An asparagine in a loop of the flagellar protein FlbD marks this site, a polar residue among mostly nonpolar strand and helix surfaces. The binder is a nanobody. Every structure and outcome here is computed, not measured.

Target: MIAVTRRNGTCFALNPDLIERVEATPDTVITLVGGTRYVVTESVEQVVAEVRDFRAAVISAADFVQHSPSQRAGLHAVRDSDI

Starting nanobody: DVQLVESGGGLVQAGGSLRVSCAASGRTAIIAFTGWFRQAPGKEREFVAAIDLVNDRTYYADSVKGRFTISRDSAKNTVYLQMNSLKPEDTAVYYCAAISRFAVIVEIGSTDWTYWGQGTQVTVSS

Folding the sequences together gives this model.
């Protein structure tokens, strides 16, 4: 989730995976894949940065779990019947 | 499946302090925000405080700013609400709540949160 602010100061947690587009006209408008639109006080650049930082945090968390001492890279067998 | 369990409620004198805790269990990795709401008898449930579990950003209702502090212990999957300078008006059932990372959009101050605890009673005597 990323945090965005409406013009009235109300703060929202928004799922960035559902963002279709972000545009300035002249206010920043976030359009979701369902067609719903939200006018926010953040700039387009700020929204892009929040989405990037969120996705970077997700990747870092996944990489840490994979490289933890209890989860060494190991051998595994893939059976033809399981594919 | 996320379960939230509040603890630490009780009776305290006005001007006193109390810390309530919210322990999360189950699929806790899907929690994006954890927060506190409260409901006094005959009133609507109201937002108290929230914490973003990605960046530790905090949010407070105006009525509690400067008196209450939300924090977390990620090792214990626990969120705390430290309540200082308590007033009789703070008497309520305090609910822990969480926003799922799979939610579409949630107004942080609204009651449209994904998961809710059972509540813990906080009573401030005059």
């Amino acid at each position: 989730m990323i945090a965005v602010t409406r013009r009235n100061g109300t703060c929202f947690a928004l799922n960035p995976d559902l963002i279709e587009r972000v545009e300035a006209t002249p206010d920043t408008v976030i359009t979701l894949v369902g067609g719903t639109r939200y006018v926010v006080t953040e700039s387009v650049e700020q929204v892009v940065a929040e989405v990037r930082d969120f996705r970077a945090a997700v990747i870092s968390a996944a990489d840490f779990v994979q490289h933890s001492p209890s989860q060494r890279a190991g051998l595994h067998a893939v059976r033809d019947s399981d594919i | 499946d996320v379960q939230l369990v509040e603890s630490g409620g009780g009776l305290v004198q006005a001007g006193g302090s109390l810390r309530v805790s919210c322990a999360a269990s189950g699929r806790t990795a899907i929690i994006a925000f954890t927060g506190w709401f409260r409901q006094a008898p005959g009133k609507e449930r109201e937002f108290v405080a929230a914490i973003d579990l990605v960046n530790d950003r905090t949010y407070y209702a105006d009525s509690v700013k400067g008196r209450f502090t939300i924090s977390r212990d990620s090792a214990k999957n626990t969120v705390y609400l430290q309540m200082n300078s308590l007033k009789p008006e703070d008497t309520a059932v305090y609910y822990c709540a969480a926003i799922s990372r799979f939610a579409v959009i949630v107004e942080i101050g609204s009651t449209d949160w994904t998961y809710w605890g059972q509540g813990t009673q906080v009573t401030v005597s005059s």

Numbering runs sequentially along each chain, not by an antibody scheme. Of the nanobody's three binding loops, CDR3 pairs its backbone with target C11, A13 and N15, while CDR1 rests on target M1 and A13, and CDR2 on C11 and F54. Each mutant is made from, and compared with, the best design so far, and only improvements carry forward.

## Mutant 1

With F33Y/S100G/E107H, would the binder hold the target more firmly?

Prediction: No, less firmly. Beforehand, binder F33 rests on target A13, S100 grazes target M1, and E107 lies against target T10 and F12. The mutant cannot be placed reliably, so its contacts are unknown.

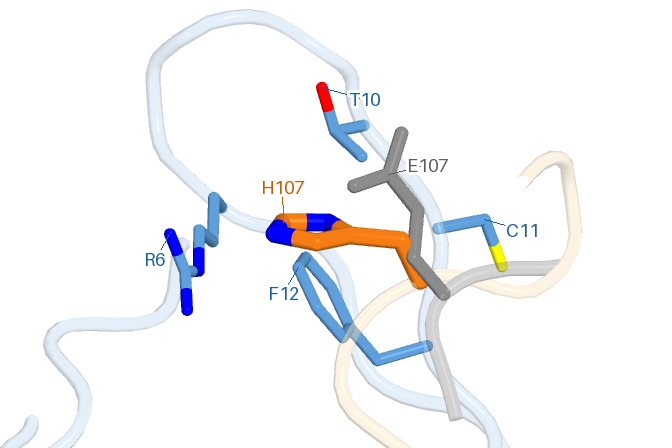
E107H overlaid on the earlier pose near target R6, T10 and F12, with the old side chain gray, the new orange and target residues blue. Throughout, dashed lines are the polar contacts of just the one model drawn; the discussion ignores those that don't recur across predictions.

## Mutant 2

What is the net effect of Y59S/E107S on binding?

Prediction: A net loss. No dependable pose emerges. Two small serines may be unable to cover target C11, T10 and F12 as the larger originals do.

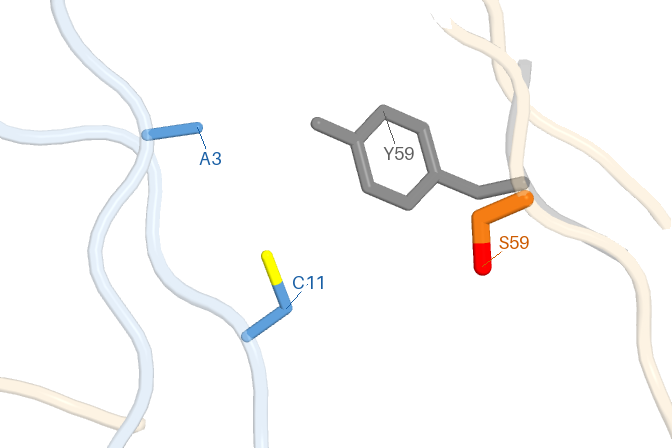
Y59S overlaid on the earlier pose, near target A3 and C11.

## Mutant 3

Should I worry about E107M?

Prediction: Yes, binding is expected to worsen. This CDR3 edit removes a negative charge beside target T10 and F12. The charge may matter, though the new pose is too uncertain to show why.

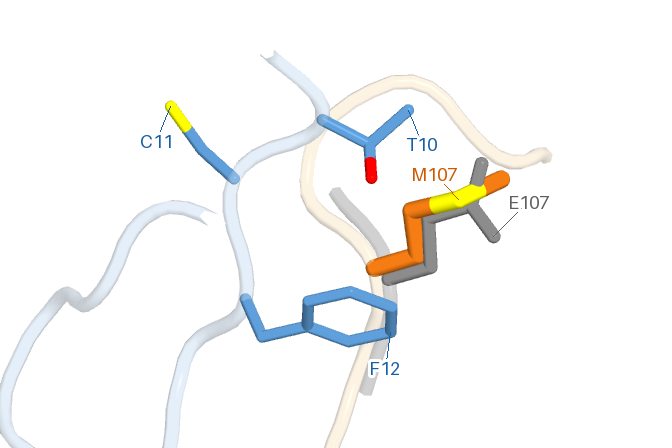
E107M beside target T10, C11 and F12.

## Mutant 4

Does R57S/I99L make this a better binder?

Prediction: No, a worse one. Binder R57 only brushes target A3, and I99 target M1 and A13. Such faint contacts, with the mutant's placement unresolved, do not explain the loss.

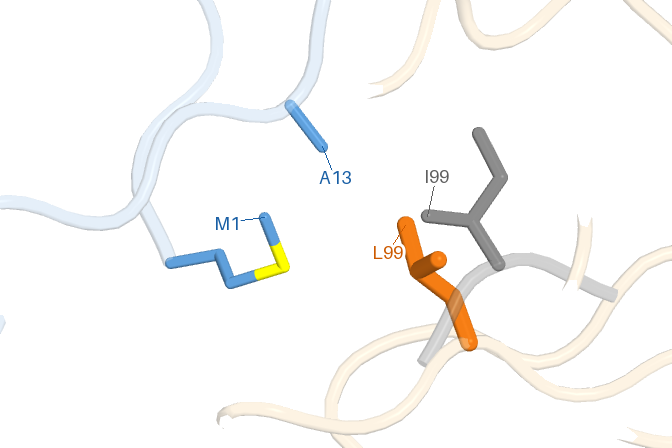
I99L beside target M1 and A13.

## Mutant 5

Quick check on A103M/E107L: gain, loss or wash?

Prediction: Loss. One edit adds bulk where the binder's backbone bonds to target N15, and the other removes the acid beside target F12. Without a trustworthy pose, either could be responsible.

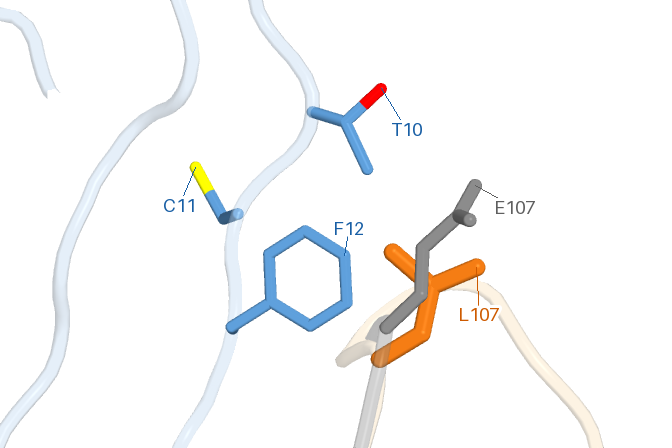
E107L beside target T10, C11 and F12.

## Mutant 6

Would F33N give the binder a firmer hold?

Prediction: No, a looser one. The mutant has no reliable pose. Small, polar asparagine is probably a poor substitute for the CDR1 ring that covers nonpolar target A13.

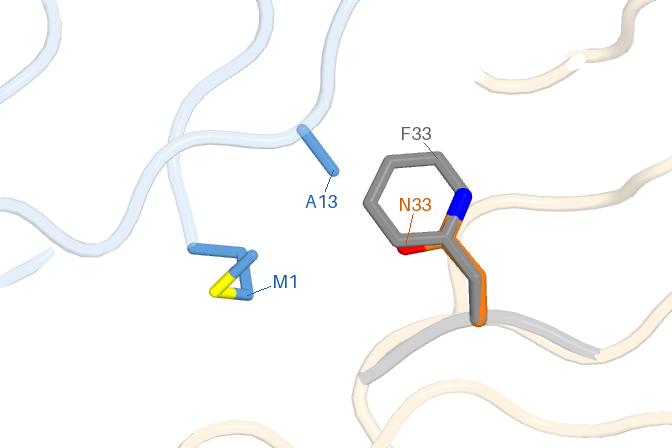
F33N overlaid on the earlier pose, near target M1 and A13.

## Mutant 7

What does R101W/V106F do to binding overall?

Prediction: A net loss. Binder R101 skims target M1, N15 and V58, while V106 pairs backbones with target A13. Either new ring might crowd the interface, but the mutant's placement is uncertain.

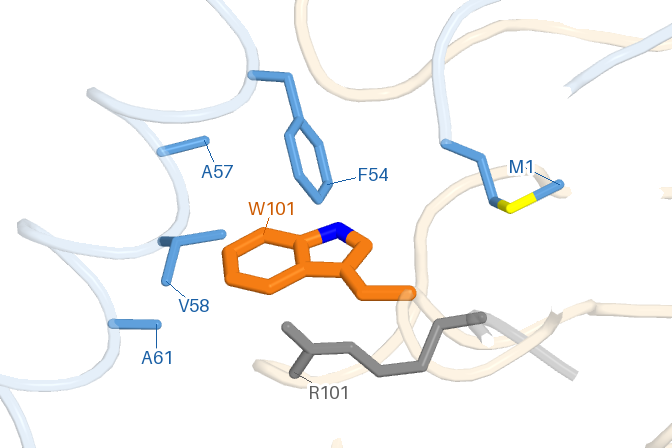
R101W near target M1, F54 and V58.

## Mutant 8

Is V104K cause for concern?

Prediction: No, it should greatly enhance binding, and it carries forward. Like valine, lysine pairs backbones with target N15 and lies against L18. Elsewhere, binder F33 gains target M1 and A3, R101 gains target F54, and E107 stops packing against target T10 and F12. Lysine's carbon stem may preserve the packing while its charge suits the surroundings.

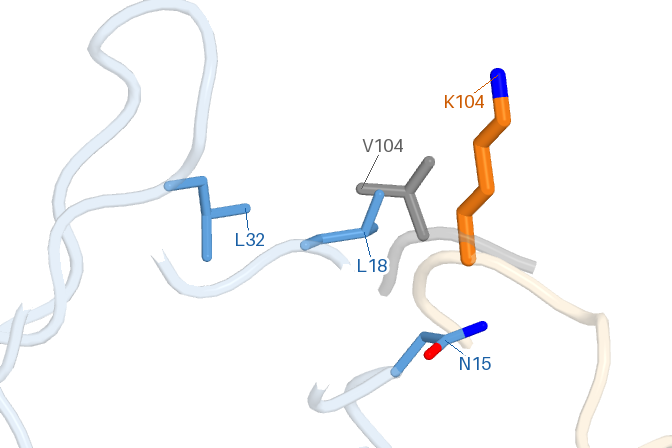
V104K beside target N15, L18 and L32.

## Mutant 9

Does A103L/K104W improve the binder?

Prediction: No, it makes it worse. Contacts from these positions to target M1, N15 and L18 persist, and tryptophan adds packing against N15. Binder I105 gains target L18, but I99 loses target M1. Added bulk or the lost charge may be the cost.

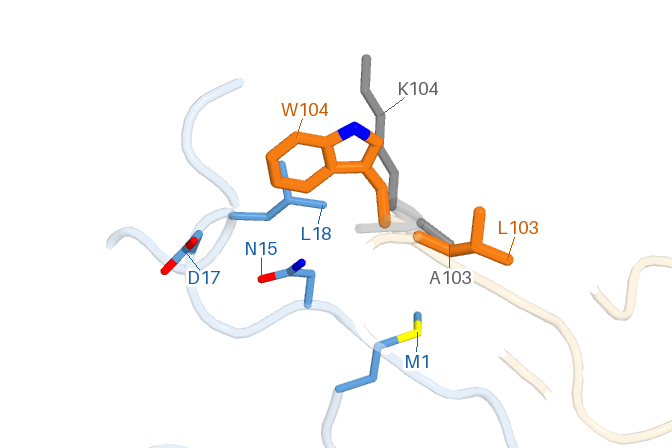
A103L/K104W near target M1, N15, D17 and L18.

## Mutant 10

R101W/F102K/E107D: gain, loss or wash?

Prediction: Gain, and all three edits carry forward. Binder W101 keeps the backbone bond to target N15 and the packing against F54 and V58. Position 102 still only grazes target N15, and D107 retains the salt bridge that E107 now makes with target R6. Tryptophan may suit the nonpolar helix better than arginine, but no edit is isolated.

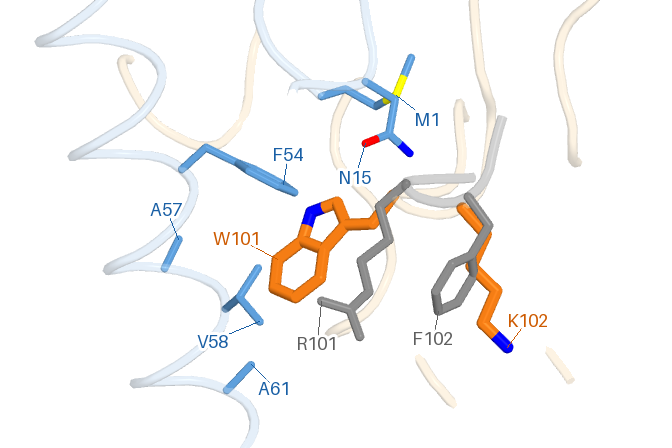
R101W/F102K near target N15, F54 and V58.

## Mutant 11

With D107E/I108V, would the grip be firmer?

Prediction: No, less firm. The salt bridge to target R6 survives, as do binder position 108's backbone bond to target C11 and its packing against C11 and F12. The contacts leave this loss unexplained.

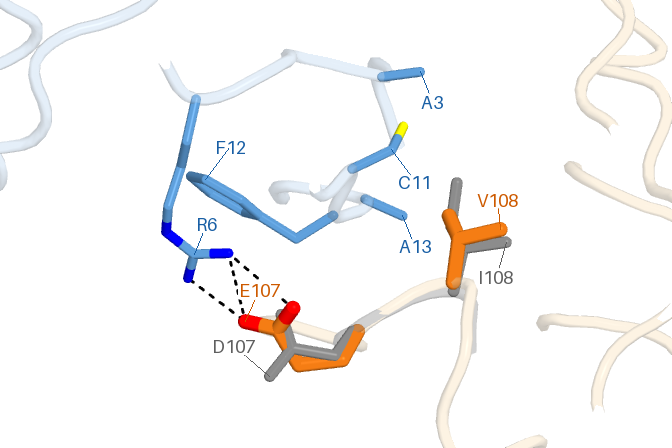
D107E/I108V near target R6, C11 and F12.

## Mutant 12

What is the net effect of W101R/K102F/K104D?

Prediction: A net loss. Binder positions 102 and 104 keep their contacts, but the pose shifts and R101 loses the bond to target N15 and the helix packing. Binder V54 also leaves target D53, and A103 leaves target M1. The charge reversal at 104 may contribute.

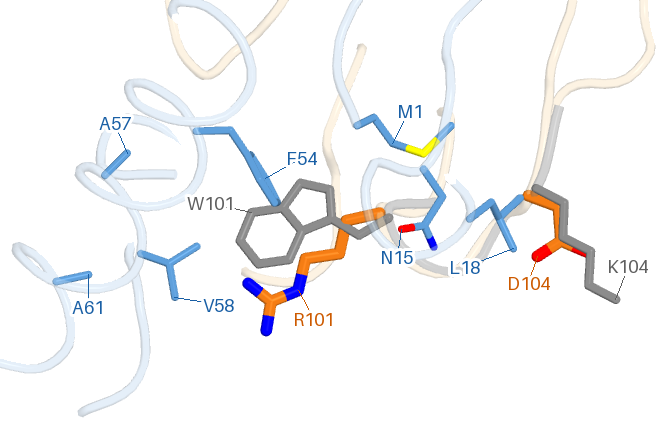
W101R/K104D near target N15, L18, F54 and V58.

## Mutant 13

Should W101R/A103Q worry me?

Prediction: Yes, binding is expected to be far worse, with no credible pose. Both original residues bond through their backbones to target N15 and cover nonpolar target surface: F54 and V58 for W101, M1 for A103. Long polar replacements plausibly fit poorly there.

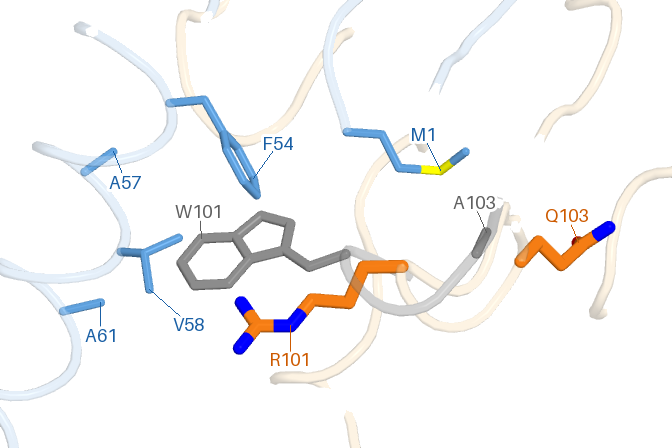
W101R/A103Q near target M1, F54 and V58.

## Mutant 14

Does W101I make a better binder?

Prediction: Yes, and it carries forward. Isoleucine keeps the backbone bond to target N15 and the contact with F54, but gives up V58. A compact nonpolar side chain may fit this helix more comfortably than a broad ring.

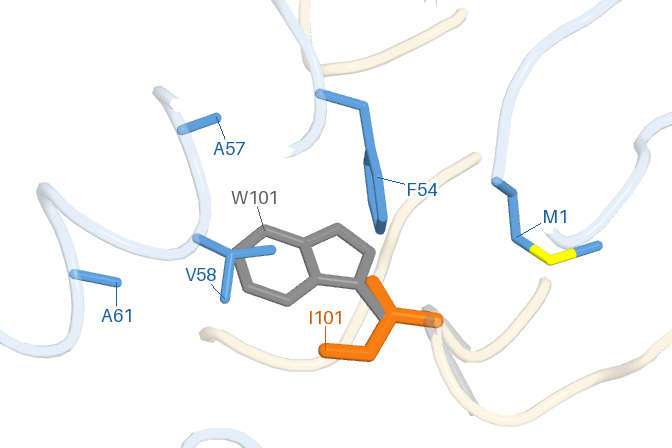
W101I near target F54, A57 and V58.

## Mutant 15

Quick check on Y59F/D107E: gain, loss or wash?

Prediction: Gain, so both edits stay. Lacking the hydroxyl, binder F59 reaches target A3 as well as C11, while E107 keeps the bridge to target R6. Binder R57 gains a hydrogen bond to target T5 and a salt bridge with E42. Better seating of CDR2 is a plausible reason, though neither edit is tested alone.

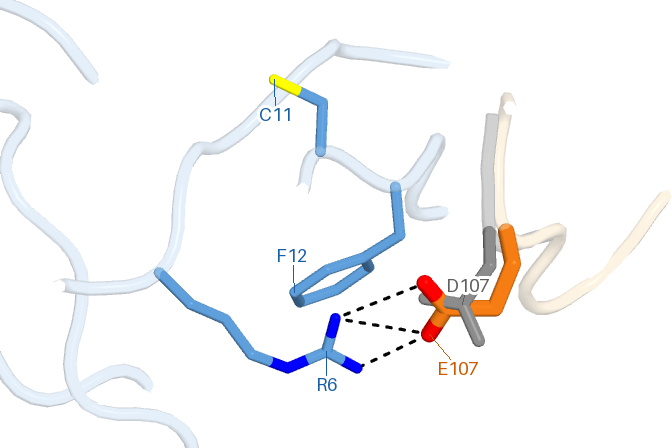
D107E beside target R6, C11 and F12.

## Mutant 16

Would the binder hold more firmly with E107L?

Prediction: No, less firmly. Leucine cannot form the salt bridge with target R6, the likely cause, and only brushes T10, C11 and F12. Binder I105 also loses target Y38. New links from binder R57 to target E50 and the A3 backbone do not compensate.

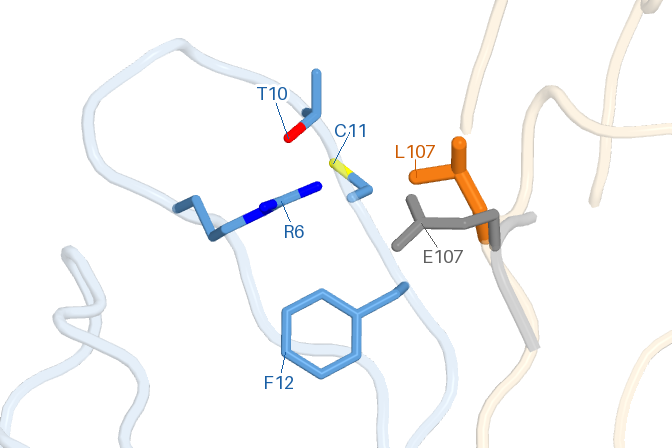
E107L near target R6, T10 and F12.

## Mutant 17

What does A32P do to binding overall?

Prediction: Essentially nothing, so alanine stays. Proline, also small and nonpolar, still rests on target M1. Binder I30 gains target A57 as V54 loses it, and binder F33 gains target I2.

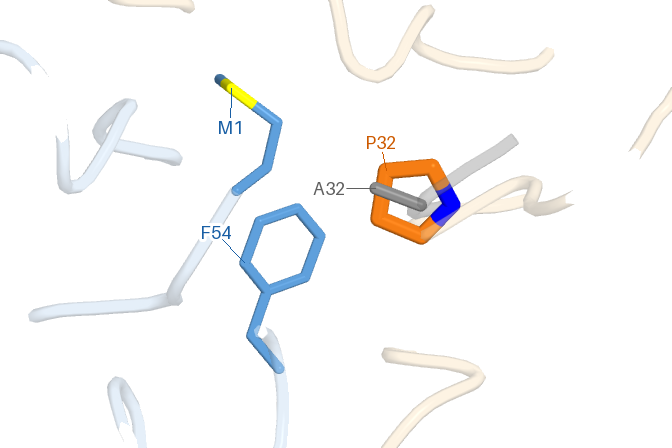
A32P near target M1 and F54.

## Mutant 18

Need I worry about K102R?

Prediction: No, it seems to leave binding alone, and lysine stays. Both side chains are positive and scarcely reach target N15.

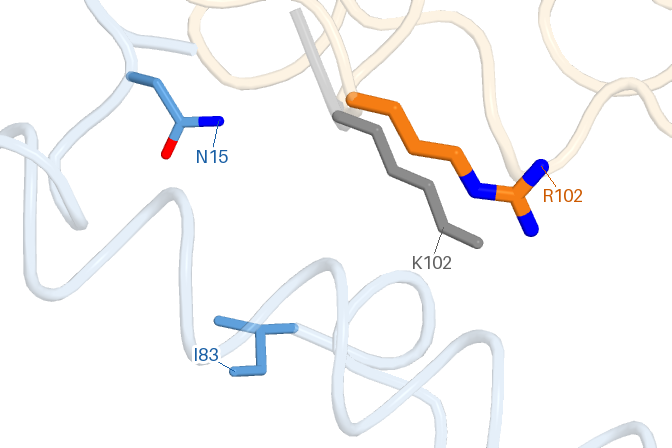
K102R near target N15 and I83.

## Mutant 19

Does F59M make this a better binder?

Prediction: No, it is about the same, so phenylalanine stays. Methionine keeps target C11 but loses A3. Binder R57 picks up A3 through packing and a hydrogen bond to its backbone, and F33 gains target I2, perhaps offsetting the loss.

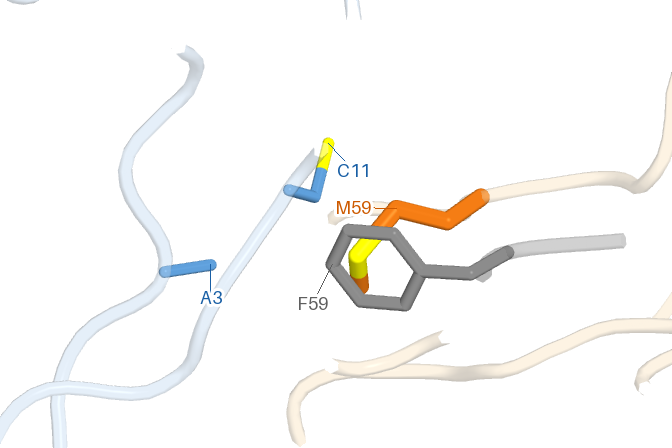
F59M beside target A3 and C11.

## The design and its target

The best design overall carries Y59F/R101I/F102K/V104K and is predicted to bind far better than the start: DVQLVESGGGLVQAGGSLRVSCAASGRTAIIAFTGWFRQAPGKEREFVAAIDLVNDRTFYADSVKGRFTISRDSAKNTVYLQMNSLKPEDTAVYYCAAISIKAKIVEIGSTDWTYWGQGTQVTVSS

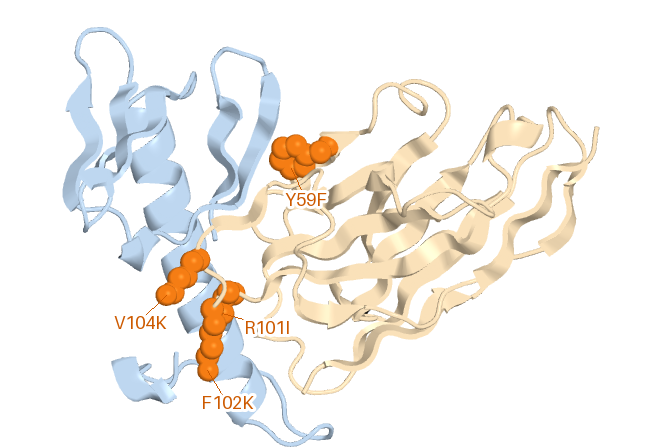
The final complex, with the target pale blue, the binder pale orange and side chains that differ from the start as orange spheres.

What does FlbD want from a binder?

The predictions favor a CDR3 whose backbone bonds to target N15 through positions 101, 103 and 104, to A13 through 106, and to C11 through 108. Nonpolar side chains surround these bonds: binder I101 on target F54, I105 on target F12, L14, L18 and Y38, and I108 on target C11 and F12. Lysine is favored at binder 104, as is an acid at 107 facing target R6.

Outside CDR3, the favored design has an aromatic F33 over target M1, A3 and A13, V54 against the target helix, R57 reaching target T5 and E42, and phenylalanine or methionine at 59. Binder positions 32 and 102 tolerate proline and arginine, respectively.

The predictions argue against removing the acid at 107 or placing a small polar residue at 33. Larger residues at 103, and tryptophan or aspartate at 104, also look best avoided, though they appear only alongside other edits.